User: How does an antibody grip a site made largely of threonine-rich strands, whose small side chains offer both hydroxyls and methyl groups, with charged residues nearby? The target is a virion structural protein.

Target sequence: MANVFKLATKANVGVTTVGIYTAPLATTTTIIGITLANISGSGINVAVGITRATADDVSILKNVPIPQGSSLEFMNGNKLVLEATDTLTATSDVSASLDVSVTLLEMT

Starting antibody Fv: VH: QVQLVQSGAEVKKPGASVKVSCKASGYLFTKYNMHWVRQAPGQGLEWMGYIKPGNGETKYNEKFKGKATMTSDTSASTAYMELSSLRSDDTAVYYCARSVSEYNNLLYYWGQGTTVTVSS VL: DIVMTQSPSTLSASVGDRVTITCKASQSINDYLAWYQQKPGKAPKLLISDADNLQSGVPSRFSGSGSGTEFTLTISSLQPDDFATYFCQQYDDDSPTFGQGTKLEIK

In silico complex, binder last:
């Protein structure tokens, strides 16, 4: 049994939805913080979601604006728990425009 | 309880085509990408592409565009891969493999493999 | 495509040895790397995900390390059951690719 703090990152997220982090098998993961940084020269609109094996996919953020030169941190003390194989996803409306950082705790 | 069961071995002549099936059970077929992986005799693993069964979207390794066609039948929970214009160097074991999720292409579950032999 | 270069191609070792297999990516893949074991006539079996996350039921003598472009699989004390071929796979993008494989043979 182990509790491990990790940082998951994905650079240059664009118009194609990508997986940022998948909770490993036999693991329960607490998402501590998510940072969404606009690395483009314009305002962008972003989405963050969760795909699950046992339930419908859900949006956490949908069409949320991030101004040029800004970032968004939206957890604010709320915790997300991912069960094994749950996948955190992200999308932007501008190609190669979004860096995502996720601070998490894996409990096995 | 997740199972991927592939169709049996095939022997074909050059110029023919072959269609390999992969029947899935134990999960919601449309929630996961189905990948195909080739292994020539004595060689390594080579990713061929995937299909998203929920909407039919495919992505192919460039090497196999025009050679392989991936389809699925959601009512039968079965994925298919067809190889056209077979040559002797298409002789290989072909695996189906399921990804961990729609957006995570870690290949956790594998079929038993289908041997395709192309000889004159 | 992200090219995965695996070394060595063949490794001869004895029971009880510590062995290390290396996998290099042509660009950073963070820790999105898996290790598979394959025995003759069988499908590959996932050993390690996310570079260092040992799968359930895999003996603790297996371990993985690395991030970015260089990754290693280590078997701390080789057992008879460990003689097989090992592959790395990246899944950082939607076009996963495999290393060429390392055949681990009894001395």
């Amino acid at each position: 049994m182990a509790n491990v703090f990790k940082l998951a990152t994905k650079a240059n997220v664009g118009v194609t939805t990508v997986g940022i982090y998948t909770a490993p098998l036999a693991t329960t993961t607490t998402i501590i913080g998510i940072t969404l940084a606009n690395i483009s020269g314009s305002g962008i609109n972003v989405a963050v979601g969760i795909t699950r094996a046992t339930a419908d996919d859900v949006s956490i953020l949908k069409n949320v604006p991030i101004p040029q030169g800004s970032s968004l941190e939206f957890m604010n003390g709320n915790k997300l728990v991912l069960e094994a194989t749950d996948t955190l996803t992200a999308t932007s409306d501008v190609s190669a425009s979004l860096d995502v950082s996720v601070t998490l705790l894996e409990m096995t | 309880q997740v199972q991927l069961v592939q169709s049996g071995a095939e022997v074909k002549k050059p110029g023919a085509s072959v269609k390999v099936s992969c029947k899935a059970s134990g999960y919601l077929f449309t929630k996961y990408n189905m990948h195909w992986v080739r292994q020539a005799p004595g060689q390594g693993l080579e990713w061929m592409g995937y299909i998203k069964p929920g909407n039919g979207e495919t992505k192919y390794n460039e090497k196999f565009k025009g050679k392989a066609t991936m389809t699925s039948d959601t009512s039968a929970s079965t994925a298919y891969m067809e190889l056209s214009s077979l040559r002797s160097d298409d002789t290989a074991v072909y695996y189906c493999a399921r990804s961990v999720s729609e957006y995570n292409n870690l290949l956790y579950y594998w079929g038993q493999g289908t041997t395709v032999t192309v000889s004159s | 495509d992200i090219v995965m270069t695996q070394s060595p191609s063949t490794l001869s070792a004895s029971v009880g040895d510590r062995v290390t297999i290396t996998c290099k990516a042509s660009q950073s893949i963070n820790d999105y790397l898996a290790w598979y074991q394959q025995k003759p006539g069988k499908a590959p079996k996932l050993l390690i995900s996310d570079a260092d996350n040992l799968q359930s039921g895999v003996p603790s003598r297996f371990s993985g390390s690395g991030s970015g472009t260089e990754f290693t699989l280590t078997i701390s004390s080789l057992q008879p059951d460990d003689f097989a071929t090992y592959f790395c796979q990246q899944y950082d993008d939607d076009s996963p690719t495999f290393g060429q494989g390392t055949k681990l043979e009894i001395k």

Advisor: Such a surface invites a mix of hydrogen bonding and close nonpolar contact. The structures and outcomes discussed here are computed predictions, plausible but untested by experiment. H: and L: mark the antibody's heavy and light chains, and target residues have no prefix. Numbering is sequential along each chain.

User: H:E102, in CDR-H3, sits near the like-charged D57. What does H:E102→Y do?

Advisor: It scores below the start, which remains the current lead. The variant has no reliable placement on the target, so contacts cannot explain why removing an apparent repulsion fails to help.

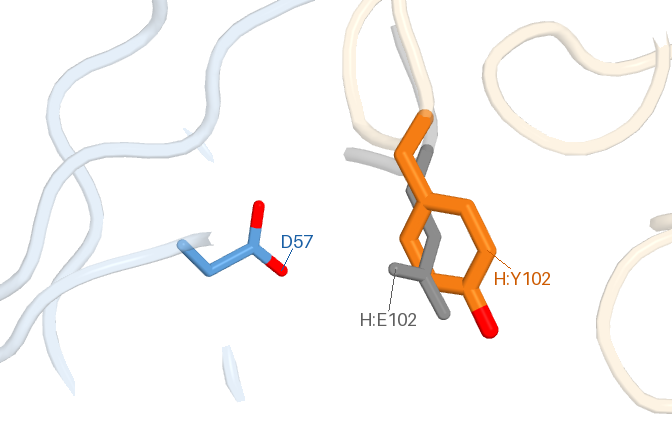
H:E102→Y beside D57, with the old side chain gray, the new one orange and target residues blue. Each close-up shows one of several predicted models, with close polar atoms joined by dashes; the description keeps to bonds found in a majority of the models.

User: H:N104 rests against T22 and hydrogen-bonds to it. How about H:N104→E?

Advisor: That is a predicted loss, with the new contacts uncertain. Glutamate is longer, charged and unable to donate a hydrogen bond, so it may suit the threonine less well.

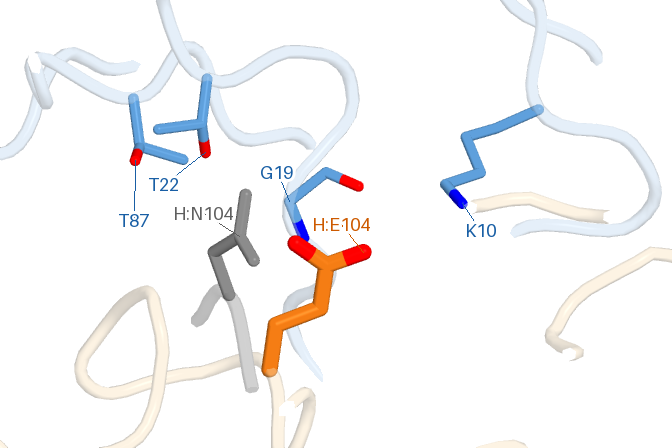
H:N104→E with K10, G19, T22 and T87.

User: In CDR-L2, L:D50 only grazes P24. What happens with L:D50→S?

Advisor: The variant scores below the current lead and settles into no dependable arrangement. So faint an original contact does not explain the loss.

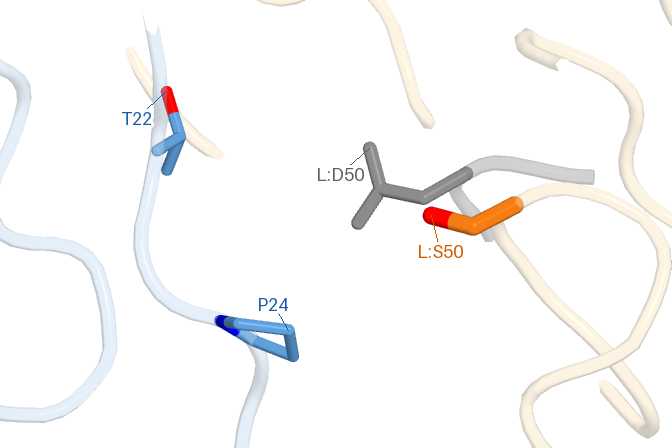
L:D50→S near T22 and P24.

User: And H:S101→Q, where the serine hydrogen-bonds to T87?

Advisor: A loss is predicted. Where the glutamine goes is unclear, but its longer side chain may overshoot a partner that serine reaches directly.

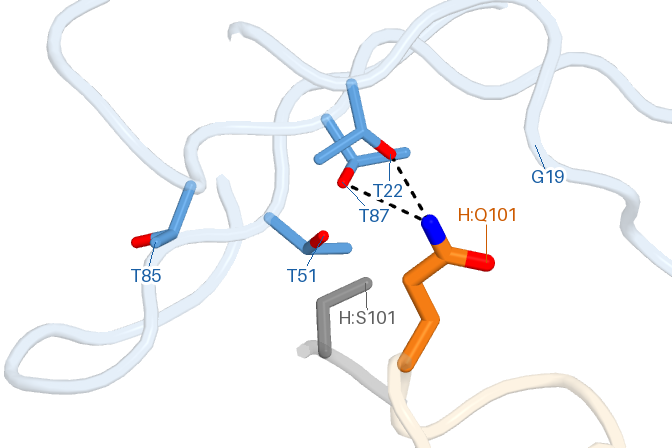
H:S101→Q with T87, T85, T51 and T22.

User: H:K31, in CDR-H1, forms a salt bridge with D57 and hydrogen-bonds to the backbone of R52 and A55. How does H:K31→R fare?

Advisor: It scores below the current lead, without a trustworthy placement. The charge is preserved, so perhaps arginine's broad, flat tip fits this target loop less well than lysine's compact amine.

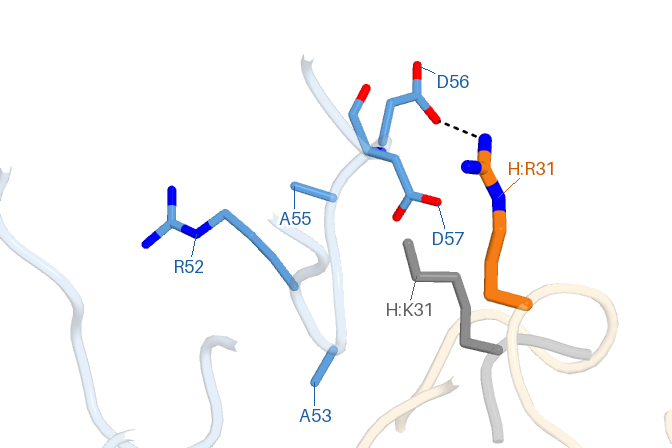
H:K31→R beside R52, A55 and D57.

User: What about H:Y32→F with H:E102→V? The tyrosine lies against A53, and the glutamate is near D57.

Advisor: Together they give a predicted loss and an uncertain geometry. Either the missing hydroxyl or the missing carboxylate could be responsible, though removing this glutamate has again brought no gain.

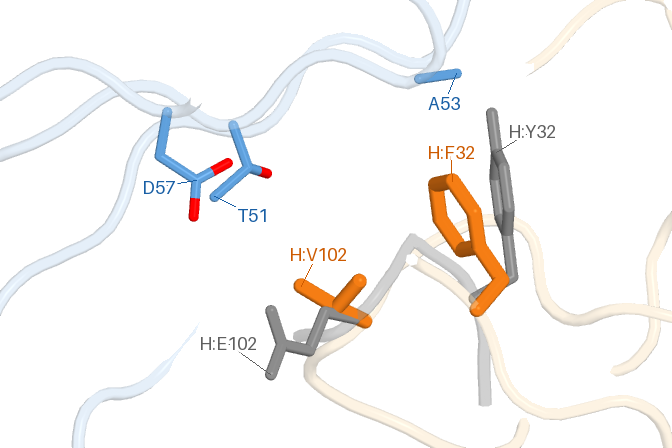
H:Y32→F and H:E102→V with T51, A53 and D57.

User: Suppose H:N104→S, at the T22 contact, comes with L:N53→Y, where the asparagine leans on P24.

Advisor: The pair scores below the current lead, and its contacts are unresolved. Serine may fall short of T22, or tyrosine may crowd the P24 loop; the effects cannot be separated.

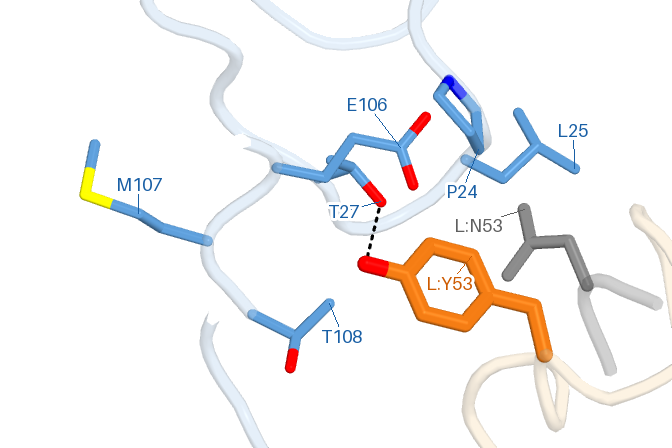
L:N53→Y with target residues including P24, L25 and T27.

User: H:V100 sits against T85. What comes of H:V100→N?

Advisor: It brings a predicted loss. No clear arrangement emerges, but a polar amide is probably a poor substitute for valine's nonpolar contact with the threonine.

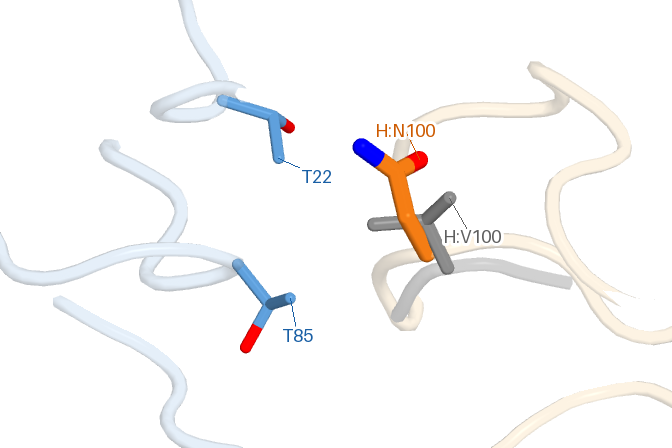
H:V100→N beside T22 and T85.

User: H:Y103 lies across T17, T51 and T89. What does H:Y103→T give?

Advisor: This variant scores below the current lead. Its position is uncertain, though a small threonine seems unlikely to span the surface that the ring covers.

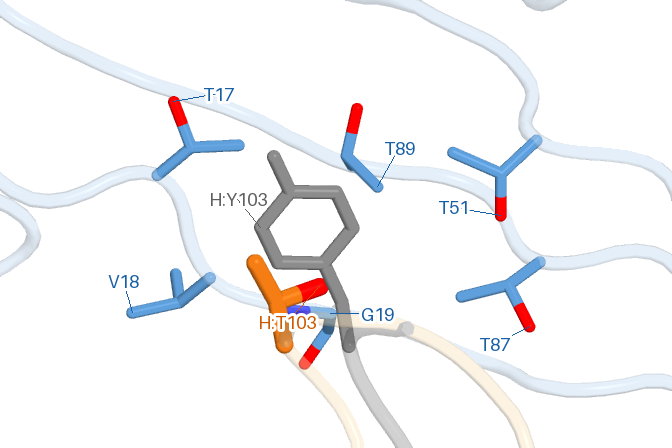
H:Y103→T with T17, T51 and T89.

User: And H:Y103→F, over those same threonines?

Advisor: That too is a predicted loss, with no firm placement. Since the ring survives, tyrosine's hydroxyl probably contributes something, although no specific hydrogen bond accounts for it. The start is still the current lead.

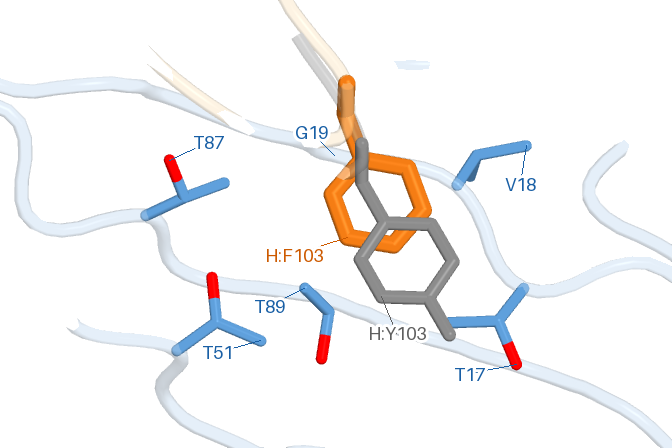
H:Y103→F with T17, T51 and T89.

User: What if H:V100→I is combined with L:Y32→W? The valine touches T85, and this CDR-L1 tyrosine hydrogen-bonds to the backbone of I20.

Advisor: The variant scores far above the start and becomes the current lead. H:I100 touches T22 as well as T85, while L:W32 lies against G19 and I20 in place of the hydrogen bond. A salt bridge between L:D52 and K6 disappears. Both larger side chains plausibly cover more of the strands, with the target's glycine letting a broad ring approach closely, but neither change can take the credit alone.

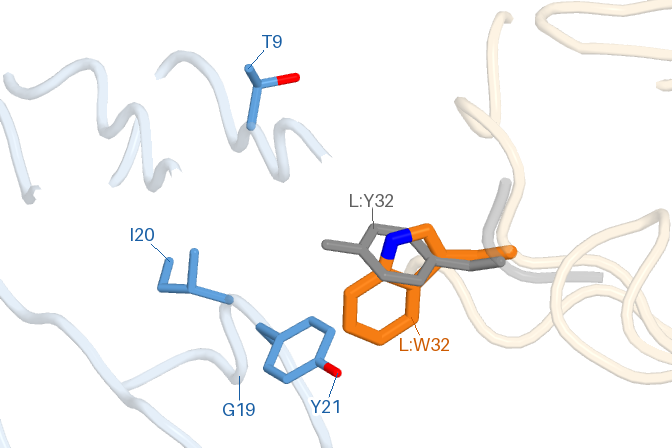
L:Y32→W with T9, G19, I20 and Y21.

User: H:G54, in CDR-H2, has no lasting contact with the target. How does H:G54→K compare?

Advisor: It is a predicted gain and is carried forward. The lysine forms a salt bridge with D57, while H:Y32 loses its contact with A53. Added positive charge probably suits an aspartate that also has H:E102 nearby.

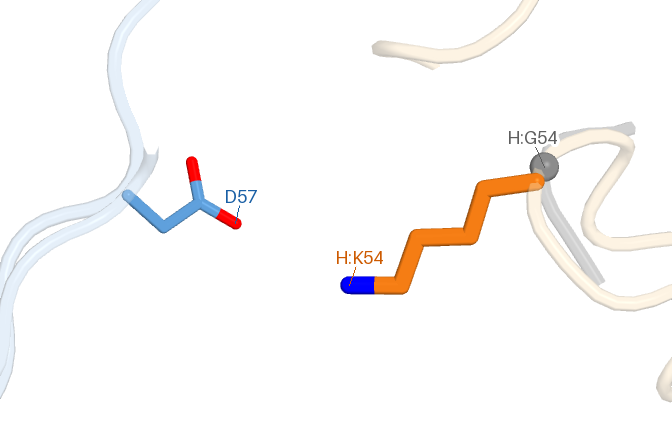
H:G54→K beside D57.

User: H:L28, in CDR-H1, just brushes A53 and T54. What about H:L28→Y?

Advisor: It scores about level with the current lead and is not kept. The ring rests on T54, but that contact apparently brings no net benefit.

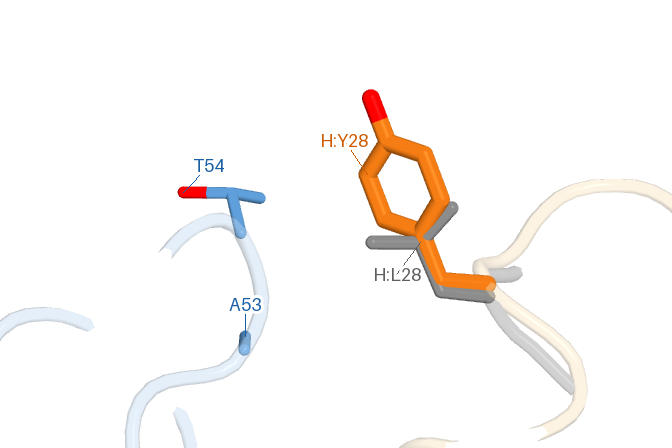
H:L28→Y near A53 and T54.

User: In the current lead, L:N30 hydrogen-bonds to T9 and L:W32 touches I20. What do L:N30→E and L:W32→Y do together?

Advisor: They cause a large predicted loss, with no reliable placement, and both are dropped. The smaller ring may give up useful contact, or glutamate may sit poorly beside T9; this pair cannot tell us which.

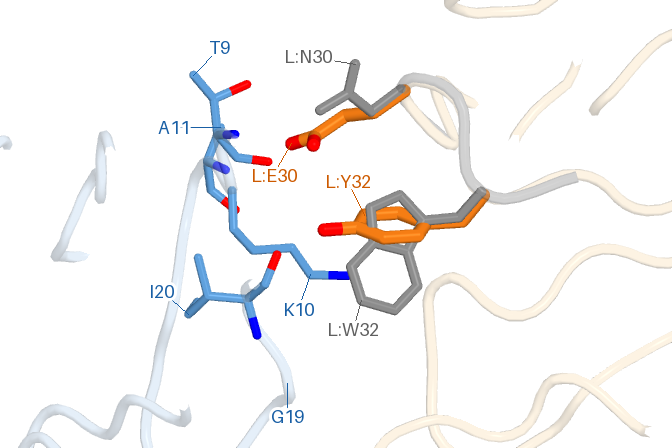
L:W32→Y and L:N30→E, overlaid on the earlier design's pose, with T9, K10, G19 and I20.

User: Back at H:N104, which touches and hydrogen-bonds to T22, what does H:N104→I do?

Advisor: It scores far below the current lead. Isoleucine contacts G19 and Y21 instead of T22. H:Y103 picks up V18, and H:S101 rests against T87 but loses its hydrogen bond there. The added packing seems not to repay the lost hydrogen bonds, consistent with the other variants that remove this asparagine.

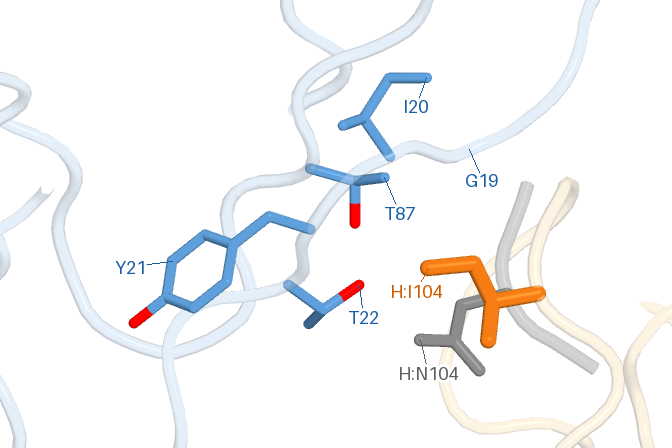
H:N104→I with G19, Y21, T22 and T87.

User: And H:L28→N, replacing the leucine that skims A53 and T54?

Advisor: This scores above the current lead and takes its place. Asparagine makes no persistent target contact, so contacts do not explain the gain. A small polar residue may simply suit this edge position better than leucine or tyrosine.

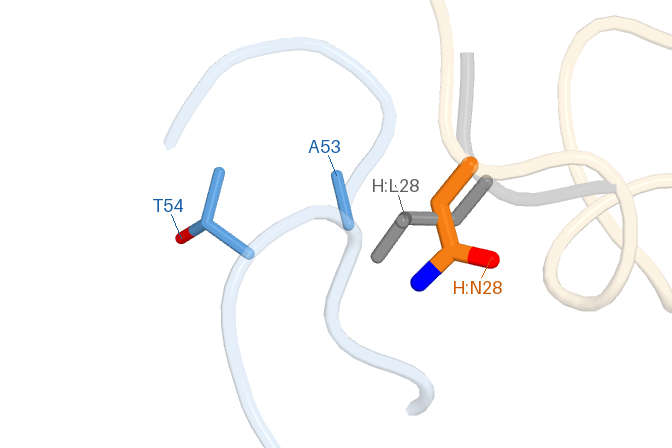
H:L28→N near A53 and T54.

User: H:I100 lies against T22 and T85. How does H:I100→R fare?

Advisor: The predicted loss is large. Arginine keeps T22 but loses T85, and the hydrogen bond from L:N30 to T9 also goes. Alongside the asparagine result at H:100, this suggests a preference for a branched, nonpolar side chain.

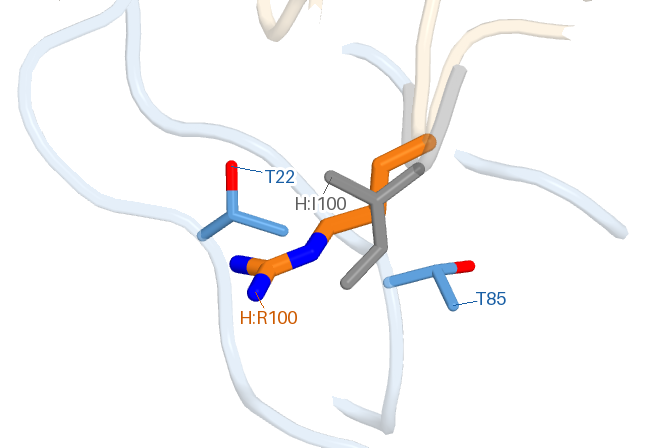
H:I100→R beside T22 and T85.

User: L:N30 hydrogen-bonds to both the backbone and side chain of T9. What happens with L:N30→G?

Advisor: The prediction is essentially unchanged, and the current lead stays. Glycine has no stable contact with the target, so those hydrogen bonds appear dispensable, perhaps because water can satisfy T9 about as well.

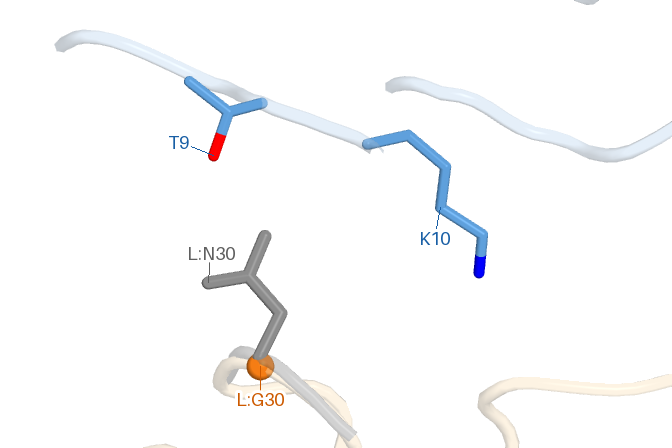
L:N30→G near T9 and K10.

User: Which design is best overall?

Advisor: It carries H:L28→N, H:G54→K, H:V100→I and L:Y32→W. It scores far above the start, and its interface is predicted with moderate confidence.

Final sequence: VH: QVQLVQSGAEVKKPGASVKVSCKASGYNFTKYNMHWVRQAPGQGLEWMGYIKPKNGETKYNEKFKGKATMTSDTSASTAYMELSSLRSDDTAVYYCARSISEYNNLLYYWGQGTTVTVSS VL: DIVMTQSPSTLSASVGDRVTITCKASQSINDWLAWYQQKPGKAPKLLISDADNLQSGVPSRFSGSGSGTEFTLTISSLQPDDFATYFCQQYDDDSPTFGQGTKLEIK

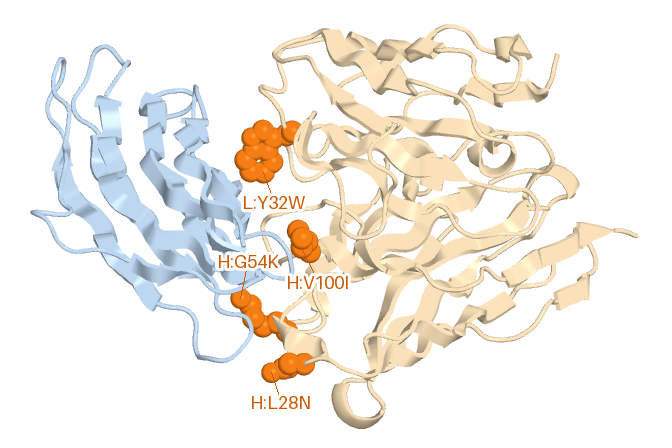
The whole final complex, with the target pale blue, the binder pale orange and side chains that differ from the start as orange spheres.

User: What does this target want from a binder?

Advisor: Along the strands, the predictions favor nonpolar coverage interleaved with short hydrogen-bonding side chains. H:I100 covers T22 and T85, and L:W32 covers G19 and I20, though their gain is seen only jointly. H:Y103 spans T17, T51 and T89 and makes a backbone hydrogen bond with G19. H:S101 and H:N104 supply hydrogen bonds to T87 and T22. H:Y108 against L25 and the salt bridge from L:D92 to K10 also persist, but no variant tests them.

Near D57, the predictions favor lysine. H:K31 engages both that charge and the loop's backbone. H:K54 helps too, although its salt bridge is not among the final design's contacts. At the edges, asparagine is preferred at H:28, and L:30 tolerates glycine.

The predictions argue against polar or charged residues at H:100, a longer side chain at H:101, trimming H:Y103, replacing H:N104 and arginine at H:31. They also favor leaving H:E102 and L:D50 in place, even though their contacts give little hint of their value.